Designing a nanobody against a DUF4174 domain protein, one substitution at a time

A flat patch of one chemistry is simple to match. This site is not: aromatic and greasy side chains sit beside acidic and basic ones, so a binder must bury hydrophobic surface while giving each nearby charge a suitable partner. The target is a DUF4174 domain-containing protein from Vibrionaceae, and the binder is a nanobody, a single antibody domain that makes contact mainly through three loops, CDR1, CDR2 and CDR3. Every structure and every outcome below is computed by a structural model, so the effects are likely but have not been verified by experiment.

Target sequence: MCRLPLLALIAFSASVASYPAYEPSWTHRSILYFAPSEDEYVRQFLYETLTNECALKERDVVTLVMTHDGFTEPSWLKLEFDVAKLAKIYRIDEEEHTAILIGKDGEEKYRWGKETDWSFINELIDSMPMRQREMRLQGSPCSI
Starting nanobody: EVQLVESGGGLVQAGGSLRLSCVASGIDFESNFFAWYRQPPGNERDWVATIGDKRAMYADSVKGRFTVSRDNAKNTLYLQMNSLEPEDTATYYCWDINDSIWGQGTLVTVSS

Folding the sequences together gives this model.
Amino acid sequence: MCRLPLLALIAFSASVASYPAYEPSWTHRSILYFAPSEDEYVRQFLYETLTNECALKERDVVTLVMTHDGFTEPSWLKLEFDVAKLAKIYRIDEEEHTAILIGKDGEEKYRWGKETDWSFINELIDSMPMRQREMRLQGSPCSI
Amino acid sequence: EVQLVESGGGLVQAGGSLRLSCVASGIDFESNFFAWYRQPPGNERDWVATIGDKRAMYADSVKGRFTVSRDNAKNTLYLQMNSLEPEDTATYYCWDINDSIWGQGTLVTVSS
Repeated sequence: MCRLPLLALIAFSASVASYPAYEPSWTHRSILYFAPSEDEYVRQFLYETLTNECALKERDVVTLVMTHDGFTEPSWLKLEFDVAKLAKIYRIDEEEHTAILIGKDGEEKYRWGKETDWSFINELIDSMPMRQREMRLQGSPCSI
Repeated sequence: EVQLVESGGGLVQAGGSLRLSCVASGIDFESNFFAWYRQPPGNERDWVATIGDKRAMYADSVKGRFTVSRDNAKNTLYLQMNSLEPEDTATYYCWDINDSIWGQGTLVTVSS
């Protein structure tokens, strides 16, 4: 039981040359938010994750913020991942704000800039076959 | 067996217009989100636009010049490209996001 995090870490290390961030999680979706620094857009994004918490939790979305100058939220992220290498894998312009939605299958589904249209993101996620099955089983109380 | 086939690429002068089509088969077209990507010669694929049921989103570099649309009755995705620039030269691909299926691409060349 306690070895799953270690195995996941080893799997990421073994795949680092290709696409470590594209590995399926099967338990969560991810939003990766890249920025040059911890600026007003980063703080706005973090605030918006709180105000959209119900919708994000319902859709199993984990949000990860990484800046070129070394800020991360959650703070443990820089202990687990090489942020510069992740930015290179996803072809991030270090002078721009770039956000990426990654599905449970590990594939990038959509990317955008500094400002997030949460309703569009929710619509995209809700169109997916796996999400459709989830909604049939669990309902969608946060979509009202 | 899902298939996406792009067409409408070709040579066009700078400032001109071109309309690309992407015909899908073997999928639930109405329910899916689609995207256009482009790959400039010698470069990586770049996002151009994404379209859902009612709304579309665009990369800043094409906003105001390109329009993505869909005809669900024909299972066809379109990309209208106006005010073309030499920097728009690329192979254009359609992508079925929900099924993770790519087309084979259509080449657009914009001459100055």

Numbering runs sequentially along each chain, so nanobody positions may differ from standard antibody schemes. On the target, Phe120 and Leu124 offer hydrophobic surface, Tyr110 adds an aromatic ring, Asp117, Glu123 and Glu107 are acidic, and Arg91 and Lys109 are basic. In the starting model, the nanobody's CDR1 and CDR2 cover the Phe120 region, CDR3 reaches Lys109 and Ser127, and framework residues meet Arg91 and Tyr110. Each variant below is built on the running best and compared with it.

Problem: Met57 is a flexible, hydrophobic residue in CDR2. What does a large aromatic ring do there, as in Met57Trp?

Solution: Predicted affinity falls sharply, and the starting design remains the running best. Met57 packs against the target's Tyr110, Asp117 and Phe120. The model cannot place Trp57 with any certainty, so its new contacts are unknown. The much larger side chain may simply be too bulky here.

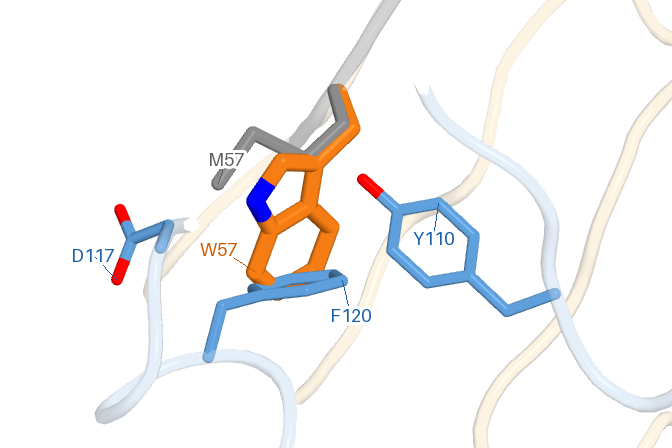
Close-up of Met57Trp laid onto the earlier design's pose, with the old side chain gray, the new one orange, and target residues Tyr110, Asp117 and Phe120 blue. The close-ups each come from a single predicted structure, whose polar contacts are dashed; the text goes by what most predictions agree on, which may be fewer bonds.

Problem: Asn98 in CDR3 carries a polar amide. Can the smaller hydroxyl of serine replace it, as in Asn98Ser?

Solution: This variant is expected to be a stronger binder, and Ser98 is carried forward. Asn98 hydrogen-bonds to both the backbone and the side chain of the target's Ser127 and packs on Met128. Ser98 keeps a hydrogen bond to Ser127 and packs against it, but gives up the other two contacts. Elsewhere, the nanobody's Trp95 now packs on Glu107 and its Ile97 on Leu124. Those added contacts may outweigh the ones lost.

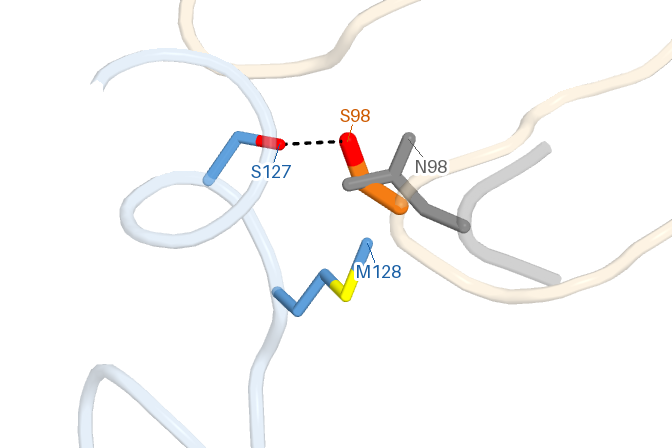
Close-up of Asn98Ser, with target residues Ser127 and Met128.

Problem: What if two loops change together, with Gly52Ala in CDR2 adding a methyl group and Trp95Pro in CDR3 replacing a large aromatic with a rigid ring?

Solution: The pair scores far below the running best, which stays in place. Gly52 has only a marginal contact with the target's Phe120, while Trp95 packs on Glu107 and Lys109. Neither new residue gets a trustworthy position in the model. Proline's rigidity may disturb the loop, but with both substitutions made at once, the predicted loss cannot be assigned to either.

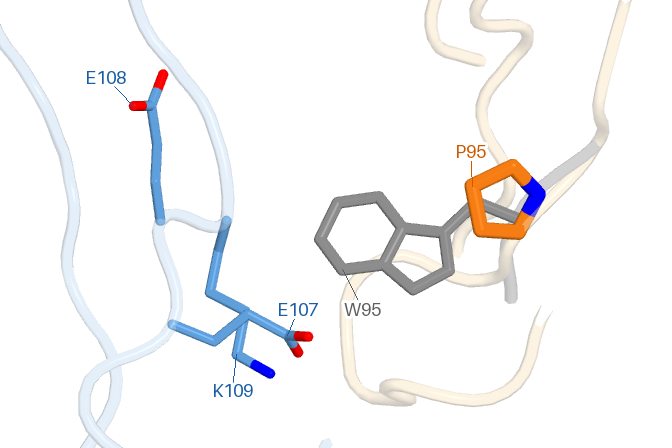
Close-up of Trp95Pro laid onto the earlier design's pose, with target residues Glu107, Glu108 and Lys109.

Problem: Arg55 in CDR2 is long and positively charged. How much does the charge matter if a greasy side chain takes over, as in Arg55Leu?

Solution: A great deal, by the model: the variant is much less likely to bind, and Arg55 stays. Arg55 forms salt bridges with the target's Asp117 and Glu123, hydrogen-bonds to Ser119 and packs on Phe120. Leu55 retains only the Phe120 packing. Leucine has no charge to offer the two acids, which probably accounts for much of the drop.

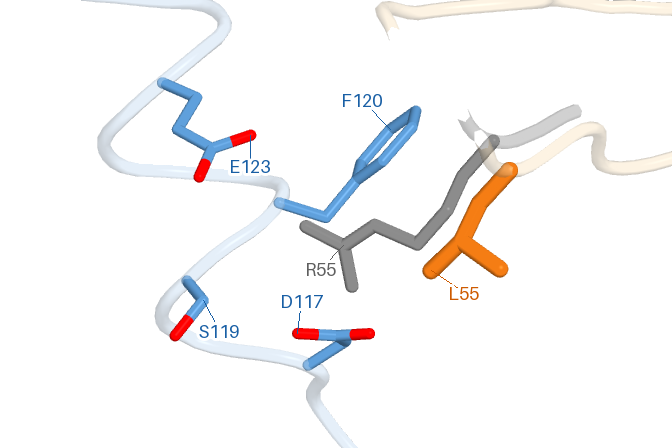
Close-up of Arg55Leu, with target residues Asp117, Ser119, Phe120 and Glu123.

Problem: Ile97 is a mid-sized hydrophobic residue in CDR3. Would a much larger one, as in Ile97Trp, serve better?

Solution: Predicted affinity drops steeply, so Ile97 is kept. Ile97 packs on the target's Lys109 and Leu124. For Trp97 the model offers no dependable placement, so there are no new contacts to compare. Size is the likeliest culprit, since both side chains are largely hydrophobic.

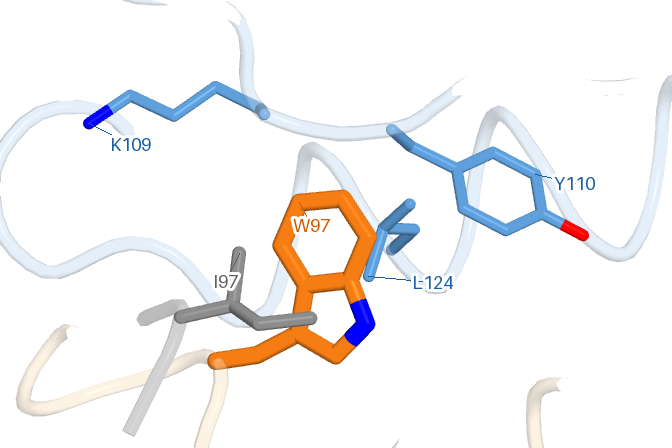
Close-up of Ile97Trp, with target residues Lys109, Tyr110 and Leu124.

Problem: Asp99 and Ser100 are small polar neighbors in CDR3. What happens when both grow, through Asp99Trp and Ser100Arg?

Solution: The double variant is expected to be a far weaker binder, and the running best is unchanged. Asp99 only grazes the target's Pro129, whereas Ser100 hydrogen-bonds to Glu107. Both replacements are modelled too uncertainly to read. Two bulky side chains in adjacent positions may be more than this part of the loop can absorb, though the pair does not show which one matters more.

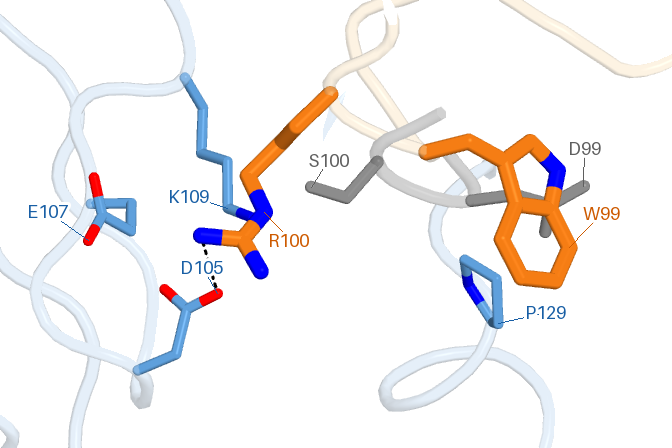
Close-up of Ser100Arg and Asp99Trp, with target residues Asp105, Glu107, Lys109 and Pro129.

Problem: Thr50 in CDR2 has a hydroxyl group. Does anything change when it becomes purely hydrophobic, as in Thr50Ile?

Solution: Hardly anything: the variant scores level with the running best, and Thr50 is retained. Both Thr50 and Ile50 pack on the target's Tyr110 and Phe120. Away from the substitution, the nanobody's Glu44 loses its salt bridge with Arg91. The similar size of the two side chains may explain why the local packing survives.

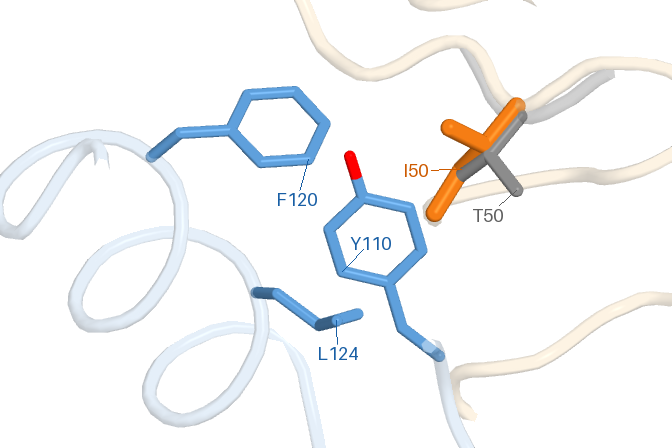
Close-up of Thr50Ile, with target residues Tyr110, Phe120 and Leu124.

Problem: Can aromatic rings do the work of polar side chains in two loops at once, with Arg55Tyr in CDR2 and Ser98Phe in CDR3?

Solution: The model says no, with a large predicted loss, and neither substitution is kept. Arg55 supplies the salt bridges to the target's Asp117 and Glu123, the hydrogen bond to Ser119 and packing on Phe120, while Ser98 hydrogen-bonds to Ser127 and packs on it. Neither aromatic replacement is placed reliably. Tyrosine brings no positive charge for the acids, a plausible part of the problem, but the effect of Phe98 cannot be separated from it.

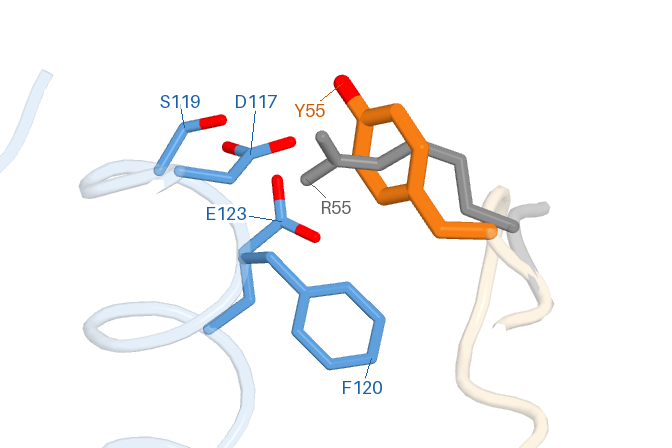
Close-up of Arg55Tyr laid onto the earlier design's pose, with target residues Asp117, Ser119, Phe120 and Glu123.

Problem: What if CDR2 carries two lysines, with Arg55Lys keeping a positive charge and Met57Lys introducing one?

Solution: Predicted affinity rises, and both lysines join the running best. Lys55 keeps the salt bridge with the target's Asp117, the hydrogen bond to Ser119 and the packing on Phe120, but loses the salt bridge with Glu123. Met57 packs on Tyr110 and Phe120; Lys57 does too, and adds packing and a salt bridge with Asp117. That extra positive charge beside an acid may help, although the two substitutions were not tested apart.

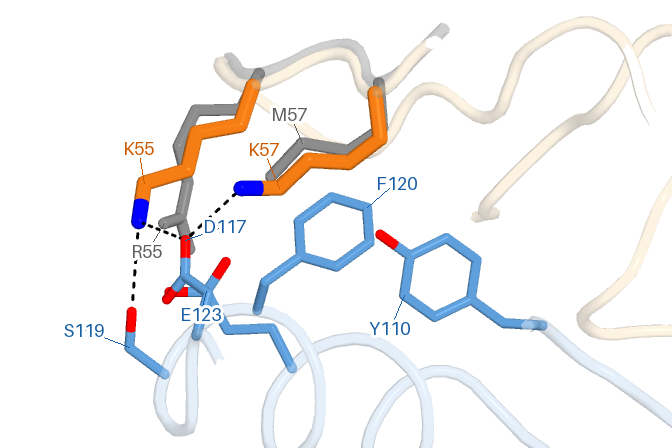
Close-up of Arg55Lys and Met57Lys, with target residues Tyr110, Asp117, Ser119, Phe120 and Glu123.

Problem: Do flexible or greasy side chains suit the middle of CDR3, as in Ile97Met together with Ser98Leu?

Solution: The pair is far less likely to bind, by the model, and Ile97 and Ser98 both remain. Ile97 packs on the target's Lys109 and Leu124, and Ser98 hydrogen-bonds to Ser127 and packs against it. The new side chains have no reliable modelled position. Leucine cannot make a side-chain hydrogen bond to Ser127, which may contribute, but the share owed to Met97 is unknown.

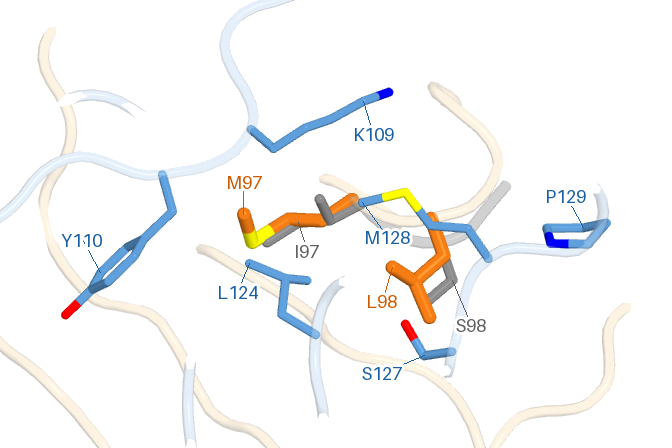
Close-up of Ser98Leu and Ile97Met laid onto the earlier design's pose, with target residues Lys109, Tyr110, Leu124, Ser127, Met128 and Pro129.

Problem: Threonine has the same hydroxyl as serine plus a methyl group. Is that a harmless exchange in CDR3, as in Ser100Thr?

Solution: Not quite: the variant scores below the running best, and Ser100 stays. Ser100 hydrogen-bonds to the target's Glu107, while Thr100 hydrogen-bonds to Lys109 instead. Losing the Glu107 partner may be the cost, with the added methyl group perhaps behind the switch.

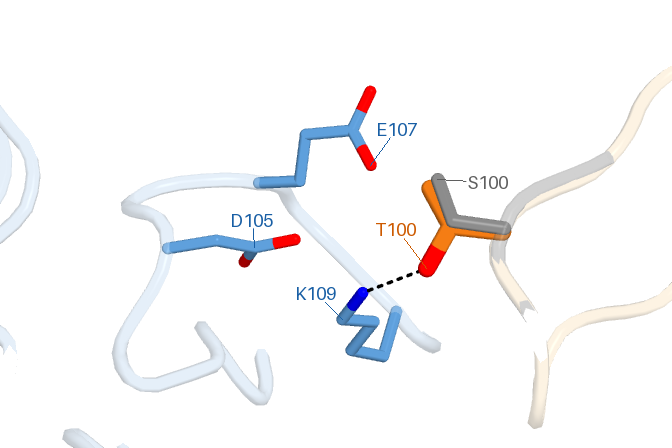
Close-up of Ser100Thr, with target residues Asp105, Glu107 and Lys109.

Problem: Trp95 is the largest side chain at the start of CDR3's contact surface. What is lost if it is cut back to a methyl group, as in Trp95Ala?

Solution: Almost nothing, in predicted affinity: the variant is on a par with the running best, which keeps Trp95. Trp95 packs on the target's Glu107 and Lys109, and Ala95 has no lasting contact. The nanobody's Ile97 also stops packing on Lys109, while its Ser100 gains a hydrogen bond to that residue. This new bond may offset some of the lost packing.

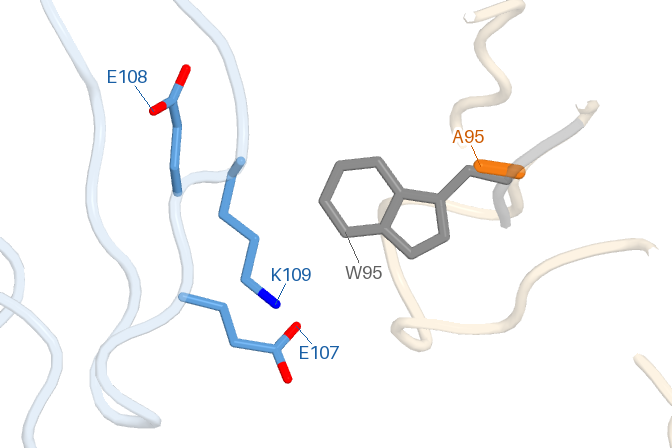
Close-up of Trp95Ala, with target residues Glu107, Glu108 and Lys109.

Problem: What does removing a single methylene from CDR3's hydrophobic residue do, as in Ile97Val?

Solution: The variant scores above the running best, and Val97 is carried forward. Like Ile97 before it, Val97 packs on the target's Lys109 and Leu124. The listed contacts therefore do not explain the predicted gain; a slightly smaller side chain may just be easier to accommodate.

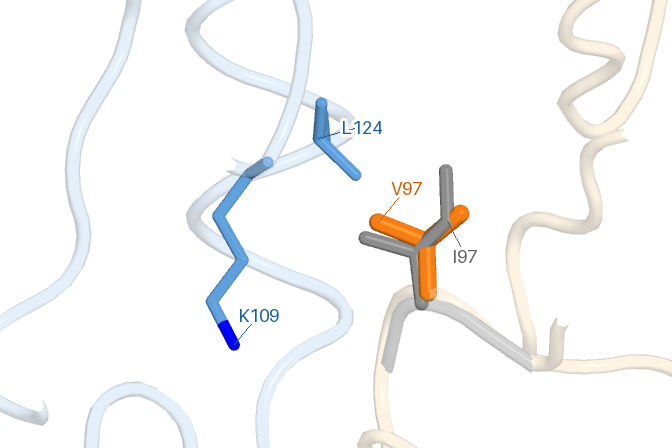
Close-up of Ile97Val, with target residues Lys109 and Leu124.

Problem: How do CDR1 and CDR2 respond to added bulk, a small amount from Ser31Thr and a whole aromatic ring from Thr50Phe?

Solution: This double variant is expected to be a much weaker binder, so neither substitution is kept. Residue 31 makes only a slight contact with the target's Ser127 before and after. Thr50 packs on Tyr110 and Phe120, whereas Phe50 packs on Lys109 and Tyr110. Other nanobody contacts vanish too: Arg45's backbone hydrogen bond to Arg91, Trp47's packing on Tyr110 and Lys57's packing on Asp117. The bulk of Phe50 may be responsible, but the pairing leaves that unproven.

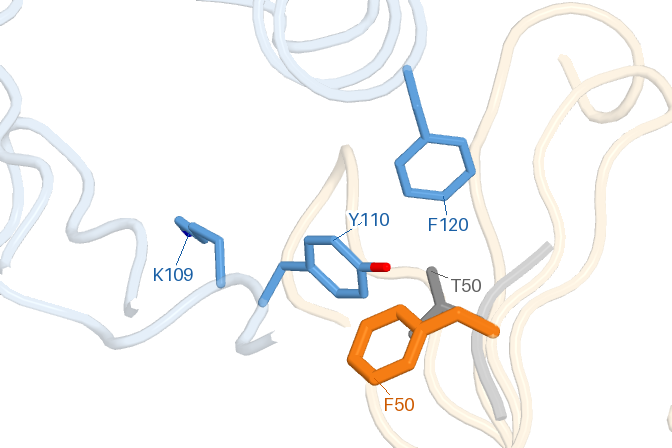
Close-up of Thr50Phe, with target residues Lys109, Tyr110 and Phe120.

Problem: Can CDR1 trade a polar residue for a greasy one and a greasy residue for an acid, through Asn32Val and Phe33Asp?

Solution: Predicted affinity collapses, and CDR1 stays as it was. Asn32 has little contact with the target, touching Ser127 lightly, but Phe33 packs on Phe120, Glu123, Leu124 and Ser127. The model is unsure where either replacement sits. A negative charge is a poor match for hydrophobic neighbors and for Glu123, so Asp33 is a reasonable suspect, though not an isolated one.

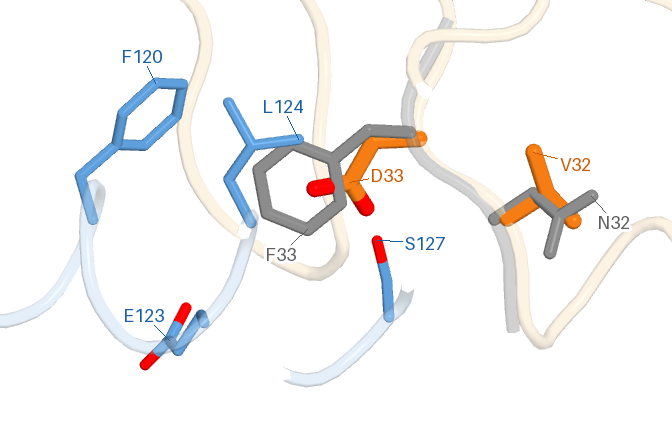
Close-up of Phe33Asp and Asn32Val laid onto the earlier design's pose, with target residues Phe120, Glu123, Leu124 and Ser127.

Problem: If position 33 stays hydrophobic, does it need a ring? Phe33Met asks exactly that.

Solution: The model favors the ring: this variant is a weaker predicted binder, and Phe33 is retained. Met33 packs on the same target residues, Phe120, Glu123, Leu124 and Ser127, and the backbone of the nanobody's Asp53 even gains a hydrogen bond to Glu123. The contact list does not account for the loss. Methionine's lack of an aromatic ring is one possible reason.

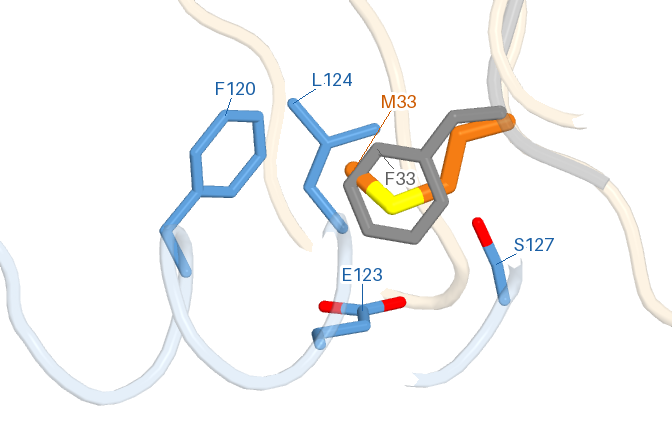
Close-up of Phe33Met, with target residues Phe120, Glu123, Leu124 and Ser127.

Problem: Could CDR3 move its large aromatic two places along, with Trp95His and Val97Trp together?

Solution: The combination scores far below the running best, and both original residues stay. Trp95 packs on the target's Glu107 and Lys109, and Val97 on Lys109 and Leu124. No reliable placement emerges for His95 or Trp97. The bulk of Trp97 is a likely contributor, as tryptophan also did badly here when isoleucine was the starting residue, but the part played by His95 is unresolved.

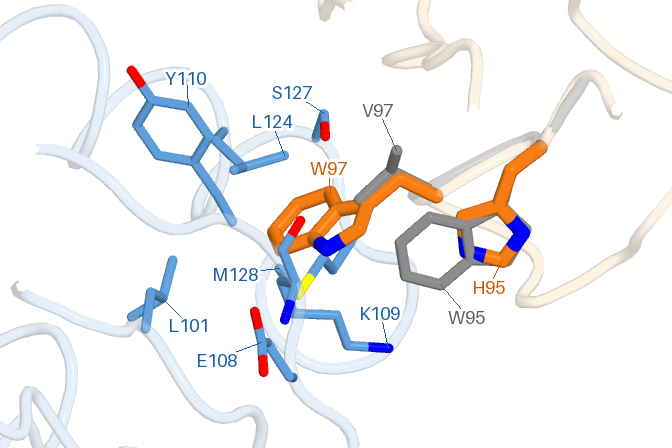
Close-up of Val97Trp and Trp95His laid onto the earlier design's pose, with target residues Leu101, Glu108, Lys109, Tyr110, Leu124, Ser127 and Met128.

Problem: Does a long, positively charged side chain have a place at the tip of CDR3, as in Ser98Arg?

Solution: The model predicts a large loss, and Ser98 remains. Ser98 hydrogen-bonds to the target's Ser127 and packs on it. Arg98 packs on Ser127 and Pro129 without that hydrogen bond. The nanobody's Trp47 gains packing on Arg111, but its Val97 loses Leu124. Exchanging a small polar group for a large charged one seems a poor bargain here.

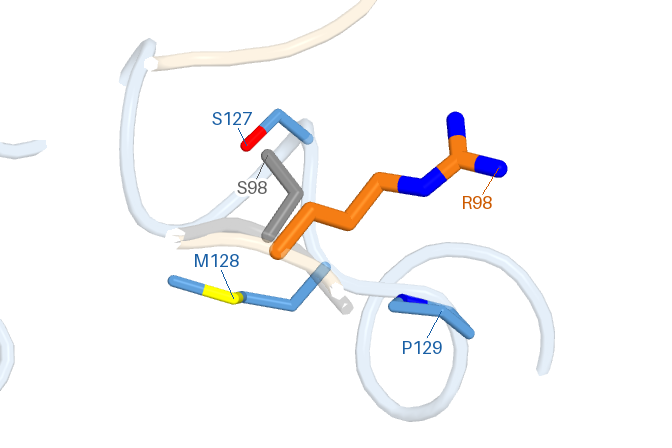
Close-up of Ser98Arg, with target residues Ser127, Met128 and Pro129.

The overall best design therefore combines Asn98Ser, Arg55Lys, Met57Lys and Ile97Val, and its predicted affinity is far above that of the starting nanobody.

Final nanobody: EVQLVESGGGLVQAGGSLRLSCVASGIDFESNFFAWYRQPPGNERDWVATIGDKKAKYADSVKGRFTVSRDNAKNTLYLQMNSLEPEDTATYYCWDVSDSIWGQGTLVTVSS

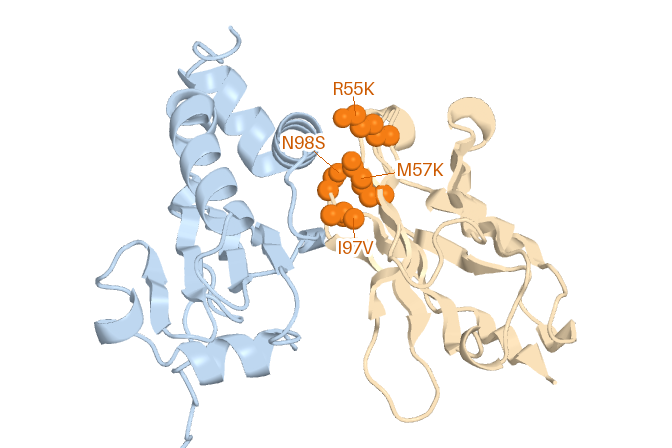
The whole final complex, with the target pale blue, the binder pale orange, and the side chains that differ from the start shown as orange spheres.

What does this target want from a binder? The predictions favor a positive charge at nanobody position 55, facing the target's Asp117: leucine there costs a great deal, and tyrosine fails in a pair. Lysine at 57 looks useful beside the same acid, though its benefit was seen only together with Lys55, while tryptophan at 57 is strongly disfavored.

Around Phe120 and Leu124, the predictions favor phenylalanine at 33, with methionine a weaker substitute and aspartate suspect. Position 50 accepts threonine or isoleucine equally, and phenylalanine there belongs to a failed pair.

CDR3 rewards restraint. Position 97 favors a compact hydrophobic residue, valine over isoleucine, and tryptophan is best avoided. Position 98 favors serine, small and able to hydrogen-bond to Ser127; arginine is a poor choice, and phenylalanine and leucine fared badly in pairs. Serine is also preferred over threonine at 100, where it hydrogen-bonds to Glu107. Trp95 seems dispensable, since alanine does as well, but proline and histidine appeared only in failed pairs.

The framework contacts with Arg91 and Tyr110, from Glu44, Arg45, Asp46 and Trp47, were never varied directly, so their importance remains open. For a new design, the predictions favor positive charge near Asp117, an aromatic ring over the Phe120 and Leu124 surface, and small side chains through the middle of CDR3.